# Editing a minibinder against a phosphate ABC transporter substrate-binding protein

The binder covered a helix and an adjoining loop on the phosphate ABC transporter substrate-binding protein from Pseudomonadaceae. This surface mixed aromatic rings and glycines with serines and a lysine. Every structure and every effect on binding described here came from computation rather than experiment.

Target sequence: MKPLLTAMFGATLATASTLASAEVAVIMNAGASAAPSQAEVANIFLGKDTSLKGLDQKGWNPTKERFYSALTNKNESQLKSYWSGLVFTGKGQPLQSVDDDAAVIAKVGSEANAIGYIDTSAVNDKVKVLFTLP

Starting binder: MSVDGIDLRSLTDEERRELIRYLREELERERHDKVVARFLRRFIEMLESGEIPSGKIARRYIRGFSYLSEGDDEVRRFLERLARRSQ

The two are predicted to dock like this:
Amino acid sequence: MKPLLTAMFGATLATASTLASAEVAVIMNAGASAAPSQAEVANIFLGKDTSLKGLDQKGWNPTKERFYSALTNKNESQLKSYWSGLVFTGKGQPLQSVDDDAAVIAKVGSEANAIGYIDTSAVNDKVKVLFTLP
Amino acid sequence: MSVDGIDLRSLTDEERRELIRYLREELERERHDKVVARFLRRFIEMLESGEIPSGKIARRYIRGFSYLSEGDDEVRRFLERLARRSQ
């Protein structure tokens, strides 16, 4: 006289938990043939490689923080010190800065040698994603 | 970069004092960074002594300060005024 059963719902859980937690997309022009590695992109954004035009974002924001932390292991203070040293000694010039994710997309869309970073939620079909960072 | 036209050897006394004031303000913010602080102190020393290095070296100091002060509209406008006067 005992009912029942419950059995069956189960199972469906798991699943979504395996999604990547990528929060930053590194992007280029949709038609670009270049495919720099993560290490090569780090060199570009640290001014060690000028073969592509790295686009920085103005100010300090969460996307920029995640990008430089994941790519170079530098926080805001460390990045400022690094670049100041290059500029004061004549060993580098600062990257071009643009206002936000939309400005990065626009600049990347108009220049085949430009490379930038944006929040993954801002990715659209006008750009090619090289890789993502957590 | 527009600041490349600035000629440190042709600054008026008032322009030089104003630049030194901005440099000292930035040095106070950066005093914990040995690399940055060293260059800011050296820049101030050049201006106070009047012993300005060659244009190439002088431009490095101007560029470095322009980068450090990028988010400060008052300093940016001042540097732009200096650049325009040198043109």
């Amino acid at each position: 006289m005992k009912p029942l059963l419950t059995a069956m719902f189960g199972a469906t859980l798991a699943t979504a938990s395996t999604l990547a937690s990528a929060e930053v997309a590194v992007i280029m022009n949709a038609g670009a043939s270049a495919a720099p590695s993560q290490a090569e992109v780090a060199n570009i954004f640290l001014g060690k490689d000028t073969s592509l035009k790295g686009l920085d974002q103005k100010g300090w924001n969460p996307t920029k923080e995640r990008f430089y932390s994941a790519l170079t292991n530098k926080n805001e203070s460390q990045l400022k010190s690094y670049w100041s040293g290059l500029v004061f000694t004549g060993k580098g010039q600062p990257l071009q800065s643009v206002d936000d994710d939309a400005a990065v997309i626009a600049k990347v869309g108009s220049e085949a040698n430009a490379i930038g970073y944006i929040d993954t939620s801002a990715v659209n079909d006008k750009v090619k994603v090289l890789f993502t960072l957590p | 970069m527009s600041v490349d036209g600035i000629d440190l050897r042709s600054l008026t006394d008032e322009e030089r004092r104003e630049l030194i004031r901005y440099l000292r303000e930035e040095l106070e913010r950066e005093r914990h960074d040995k690399v940055v602080a060293r260059f800011l102190r050296r820049f101030i020393e050049m201006l106070e002594s009047g012993e300005i290095p060659s244009g190439k070296i002088a431009r490095r100091y101007i560029r470095g300060f322009s980068y450090l002060s990028e988010g400060d509209d008052e300093v940016r406008r001042f540097l732009e005024r200096l650049a325009r006067r040198s043109q």

The binder was 87 residues long. From its third helix, R60 lay against target G90, Y61 against target F88, Y67 against target W83 and P94, and L68 against target K80 and F88. F39, in the second helix, met target F88 and T89. Binder E30 formed a salt bridge with target K80, and binder D33 hydrogen-bonded to target S81.

Each candidate was built on the best design so far, called the template, and compared with it.

## 1. F39→Y

The first candidate added a hydroxyl to binder F39, whose ring rested on target F88 and T89. Predicted binding was essentially unchanged, and the starting design remained the template. Tyrosine kept the same partners, suggesting that the ring served equally well with the hydroxyl attached. Elsewhere, the backbone of binder E70 gained a hydrogen bond to target K80.

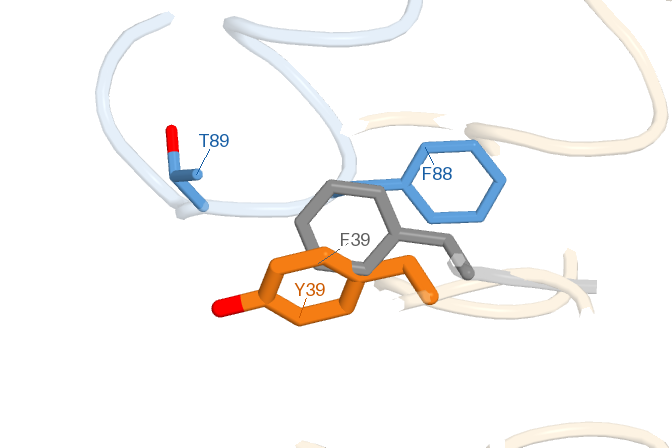
F39→Y, with the old side chain in gray, the new one in orange, and target F88 and T89 in blue. Each close-up shows one of several predicted models, with close polar atoms joined by dashes; the discussion ignores those that don't recur across predictions.

## 2. R60→K

Lysine replaced the third-helix arginine that leaned on target G90. Predicted binding was sharply reduced, and the edit was dropped. The binder could no longer be placed reliably on the target, leaving no contacts to interpret. Preserving the positive charge was evidently not enough.

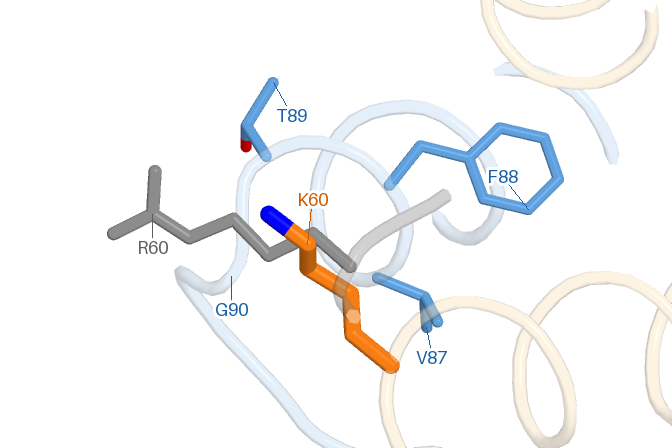
R60→K beside target V87, F88, T89 and G90.

## 3. Y67→W

Binder Y67, which lay against target W83 and P94, was enlarged to tryptophan. The modelled interaction got weaker, so tyrosine stayed. Tryptophan kept those neighbours and reached target L79 and K80, while the binder shifted, bringing its V35 onto target S84 and its R63 into a hydrogen bond with target Q93. The larger ring may have forced a less favorable seating despite the added contacts.

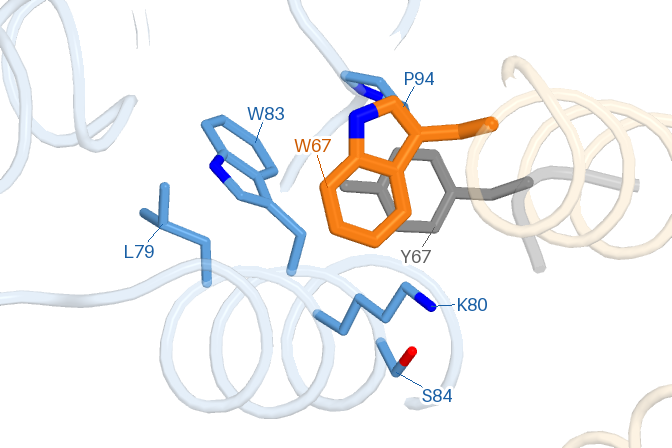
Y67→W among target L79, K80, W83, S84 and P94.

## 4. R60→N

The binder arginine next to target G90 became asparagine, a short, neutral amide. Predicted binding improved greatly, and this candidate became the template. N60 touched target F88 as well as G90, and binder F39 gained contact with target G85. A compact side chain probably fitted this end of the target helix better than arginine or lysine, with less flexibility to lose and no charge to pull out of water.

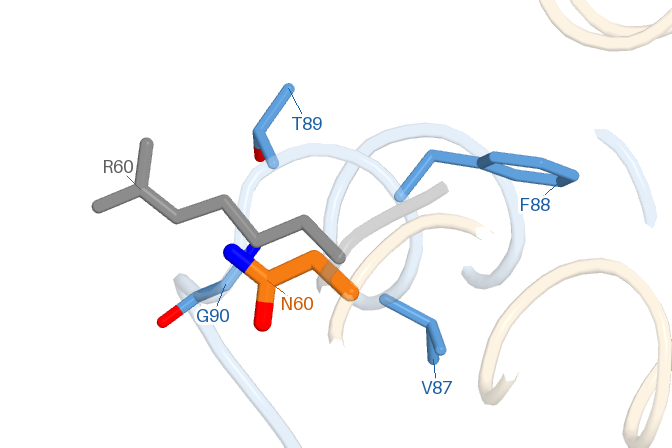
R60→N shown with target V87, F88, T89 and G90.

## 5. L40→K

In the binder's second helix, L40 only grazed target F88 before it was changed to lysine. This edit was expected to hurt badly and was discarded. K40 found no lasting partner on the target, and binder N60 lost target G90, although binder E70 gained a hydrogen bond to target S97. Leucine may have helped hold the binder's own helices together, a role poorly suited to a charged residue.

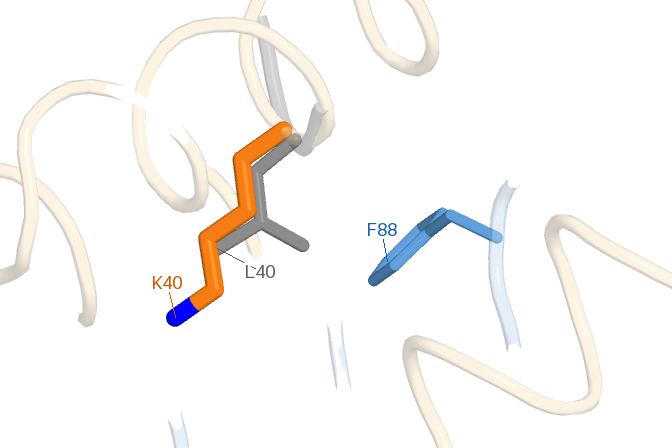
L40→K near target F88.

## 6. F65→Y

Binder F65, a third-helix residue in marginal contact with target F88, became tyrosine. The modelled interaction was about as strong as before, and the template stood. Y65 also just brushed that ring, so its hydroxyl apparently had little bearing on the interface.

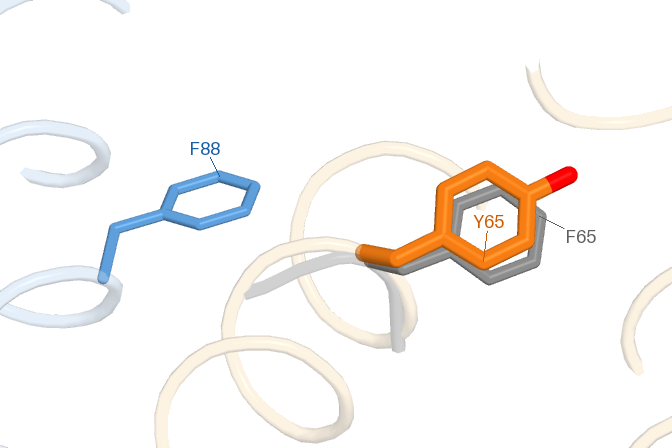
F65→Y alongside target F88.

## 7. Y67→K

This candidate exchanged the binder ring facing target W83 and P94 for lysine. Predicted binding fell steeply, and Y67 was retained. No dependable arrangement of the complex emerged. A flexible, charged chain was probably a poor substitute for a flat surface against tryptophan and proline, and nearby target K80 may have repelled it.

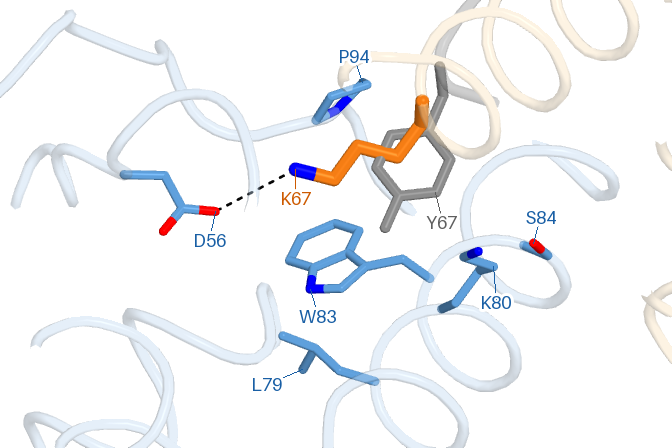
Y67→K with target D56, L79, K80, W83, S84 and P94.

## 8. D33→N

Binder D33, a loop residue hydrogen-bonded to target S81, was converted to its neutral amide. The modelled interaction got stronger, and the template now carried both R60→N and D33→N.

N33 bonded instead to target S77, including its backbone. Binder V35 settled against target S81, binder F39 reached target S84, and binder E70 hydrogen-bonded to target S97, while binder N60 left target G90. Unlike aspartate, the asparagine side chain can donate hydrogen bonds as well as accept them, which plausibly gave the loop a better attachment.

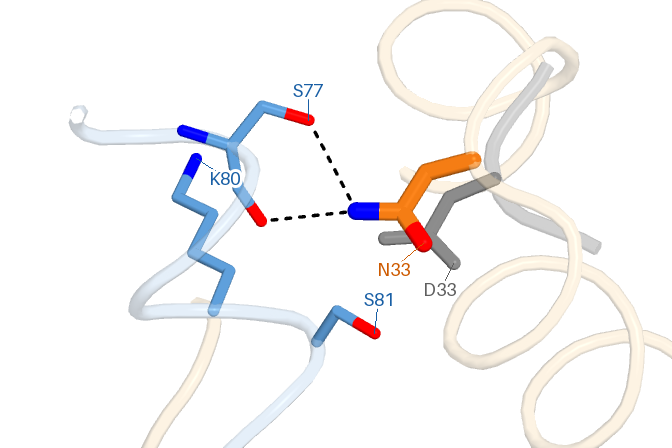
D33→N beside target S77, K80 and S81.

## 9. Y67→I

Isoleucine took the place of binder Y67, which by now touched target K80, W83 and P94. The result was a large reduction in predicted binding, and the edit was set aside.

I67 met target K80, W83, S84 and V87 but not P94, and the binder moved. Its N33 lost the bonds to target S77, and its E30 traded the salt bridge with target K80 for a hydrogen bond to target S81. New contacts from binder L40 to target F88 and binder R63 to target Q93 did not compensate. Hydrophobicity alone seemed insufficient without tyrosine's shape and reach.

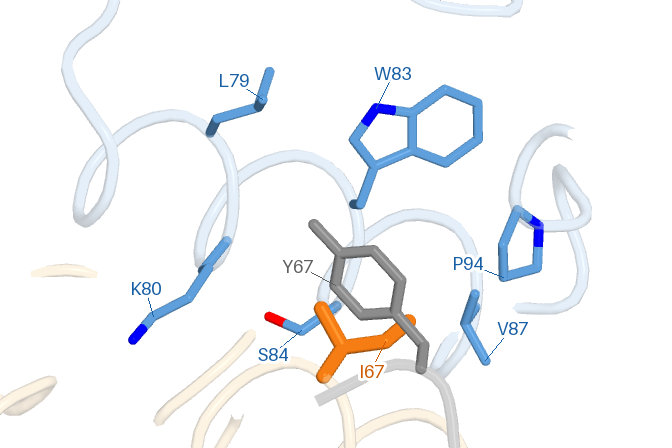
Y67→I among target L79, K80, W83, S84, V87 and P94.

## 10. F39→Y

Tyrosine was tried again at binder position 39, where phenylalanine now spanned target S84, G85, F88 and T89. Predicted binding held roughly level, so F39 remained. Y39 kept all these partners except G85, and the hydroxyl again appeared to add nothing useful.

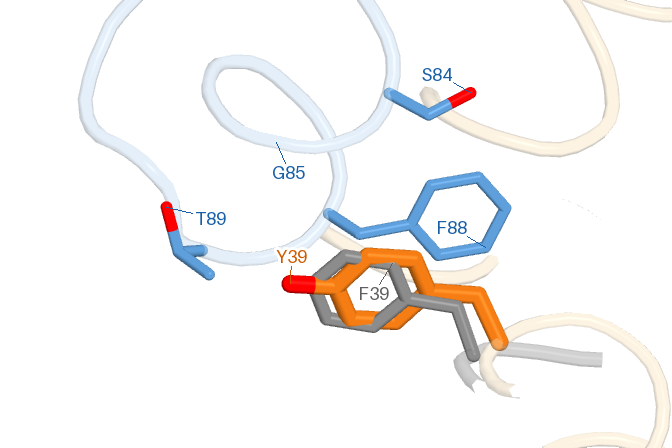
F39→Y against target S84, G85, F88 and T89.

## 11. E30→D

E30, in the binder's first helix, lay along target K80 and formed a salt bridge with it. Shortening it to aspartate was expected neither to help nor to hurt, and glutamate was kept. D30 gave up the packing but preserved the bridge, suggesting that the charge pairing tolerated either length.

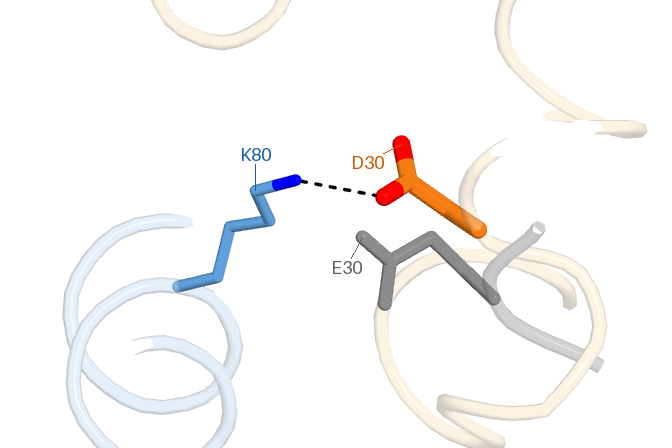
E30→D opposite target K80.

## 12. H32→D

Aspartate replaced binder H32, a loop residue without a persistent target contact. The modelled interaction hardly changed, and the edit was not carried forward. D32 likewise stayed clear of the target, which probably explained the tolerance for a new charge. Binder N60 regained target G90 without evident benefit.

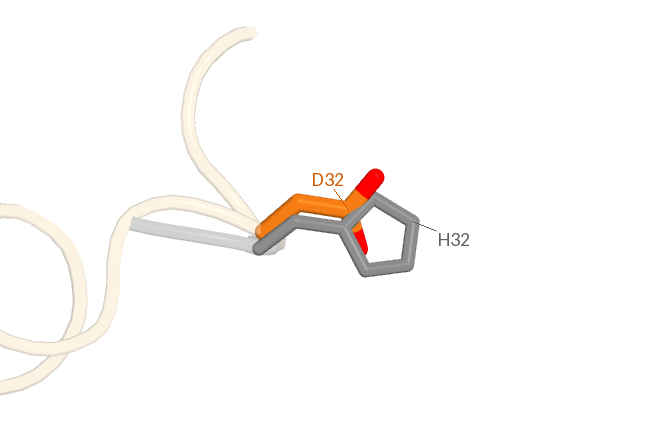
H32→D, with no target residue close enough to be drawn.

## 13. Y61→F

This edit removed the hydroxyl from binder Y61, which sat against target F88. With predicted binding about the same, the template was left alone. F61 held the same contact, and binder N60 again picked up target G90. The hydroxyl therefore seemed dispensable to this meeting of rings.

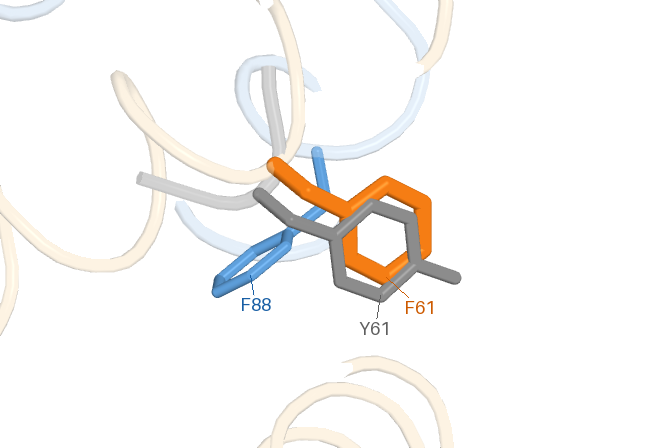
Y61→F next to target F88.

## 14. N60→M

Binder N60, in contact with target F88, became the longer, nonpolar methionine. Predicted binding was reduced, and asparagine stayed.

M60 extended along target G90, G92 and Q93. Binder Y61 lost target F88, and binder F39 exchanged target F88 and T89 for V87, while binder R38 met target F88 and binder V35 met target S84. Reaching into the target loop may have disturbed the aromatic cluster, consistent with asparagine also outperforming the long arginine and lysine.

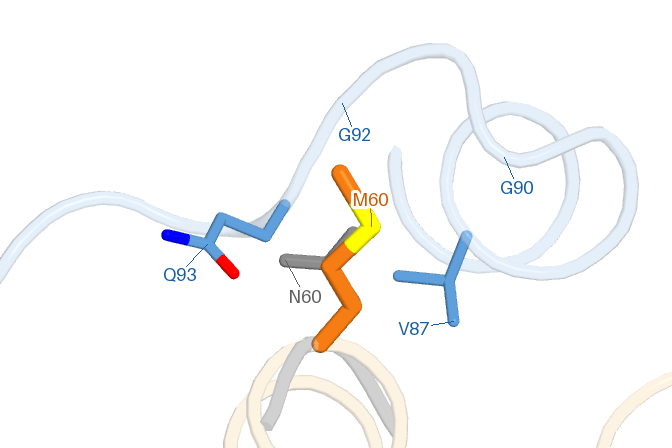
N60→M, with the old binder laid onto the new pose, near target V87, G90, G92 and Q93.

## 15. V35→L

Binder V35, resting on target S81 from the second helix, was lengthened to leucine. There was no appreciable change in predicted binding, and valine was retained. L35 only skimmed target S81 and G85, suggesting that this spot offered no hollow for the extra bulk to fill.

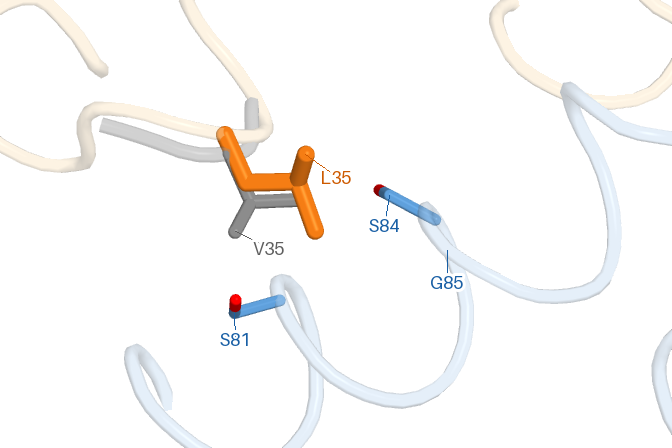
V35→L beside target S81, S84 and G85.

## 16. F39→H

Histidine replaced the binder phenylalanine covering target S84, G85, F88 and T89. The modelled interaction remained comparable, and the template kept F39. The smaller, more polar ring still touched target S84 and F88. Phenylalanine, tyrosine and histidine all maintained contact with target F88, which may explain their similar results.

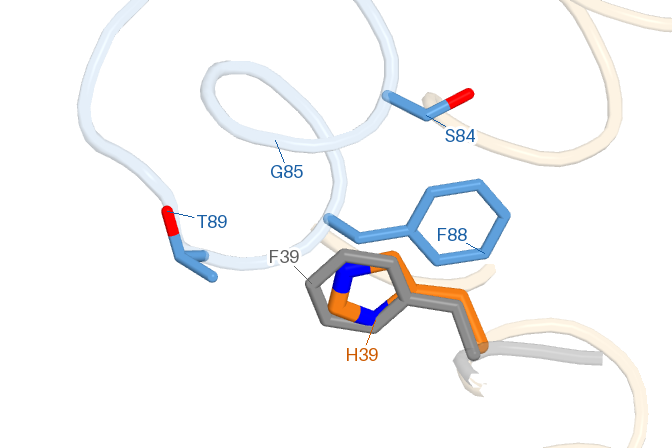
F39→H with target S84, G85, F88 and T89.

## The final design

The best design was candidate 8, combining R60→N and D33→N. Its predicted binding was greatly improved over the start, and its interface was modelled with confidence.

Final binder: MSVDGIDLRSLTDEERRELIRYLREELERERHNKVVARFLRRFIEMLESGEIPSGKIARNYIRGFSYLSEGDDEVRRFLERLARRSQ

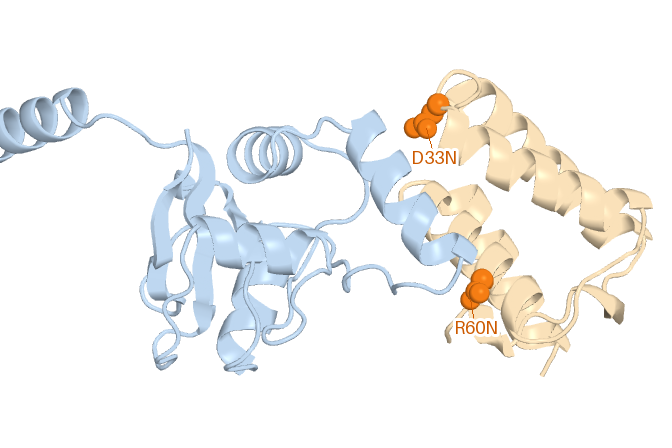
The whole final complex, with the target in pale blue, the binder in pale orange, and side chains that differ from the start as orange spheres.

## What this target wanted from a binder

The predictions favored a binder that surrounded target F88 with its F39, N60, Y61 and L68, and laid its Y67 across target K80, W83 and P94. Tyrosine was preferred at binder position 67 over a larger ring, a branched chain or a cation. Position 60 did best with a short, neutral amide, whereas positions 39 and 61 accepted the other rings tried.

On the polar side, the predictions favored asparagine at binder position 33, hydrogen-bonded to target S77, and either acidic residue at position 30 could pair with target K80. Binder V35 and V36 rested on target S81 and K80 respectively, and binder E70 reached target K58 and S97. Binder V36, L68 and E70 were never edited, so their preferences remained untested.

The modelled results argued against long side chains at binder position 60, lysine at 40, and replacements for Y67 that shifted or unsettled the binder, even when they brought new contacts.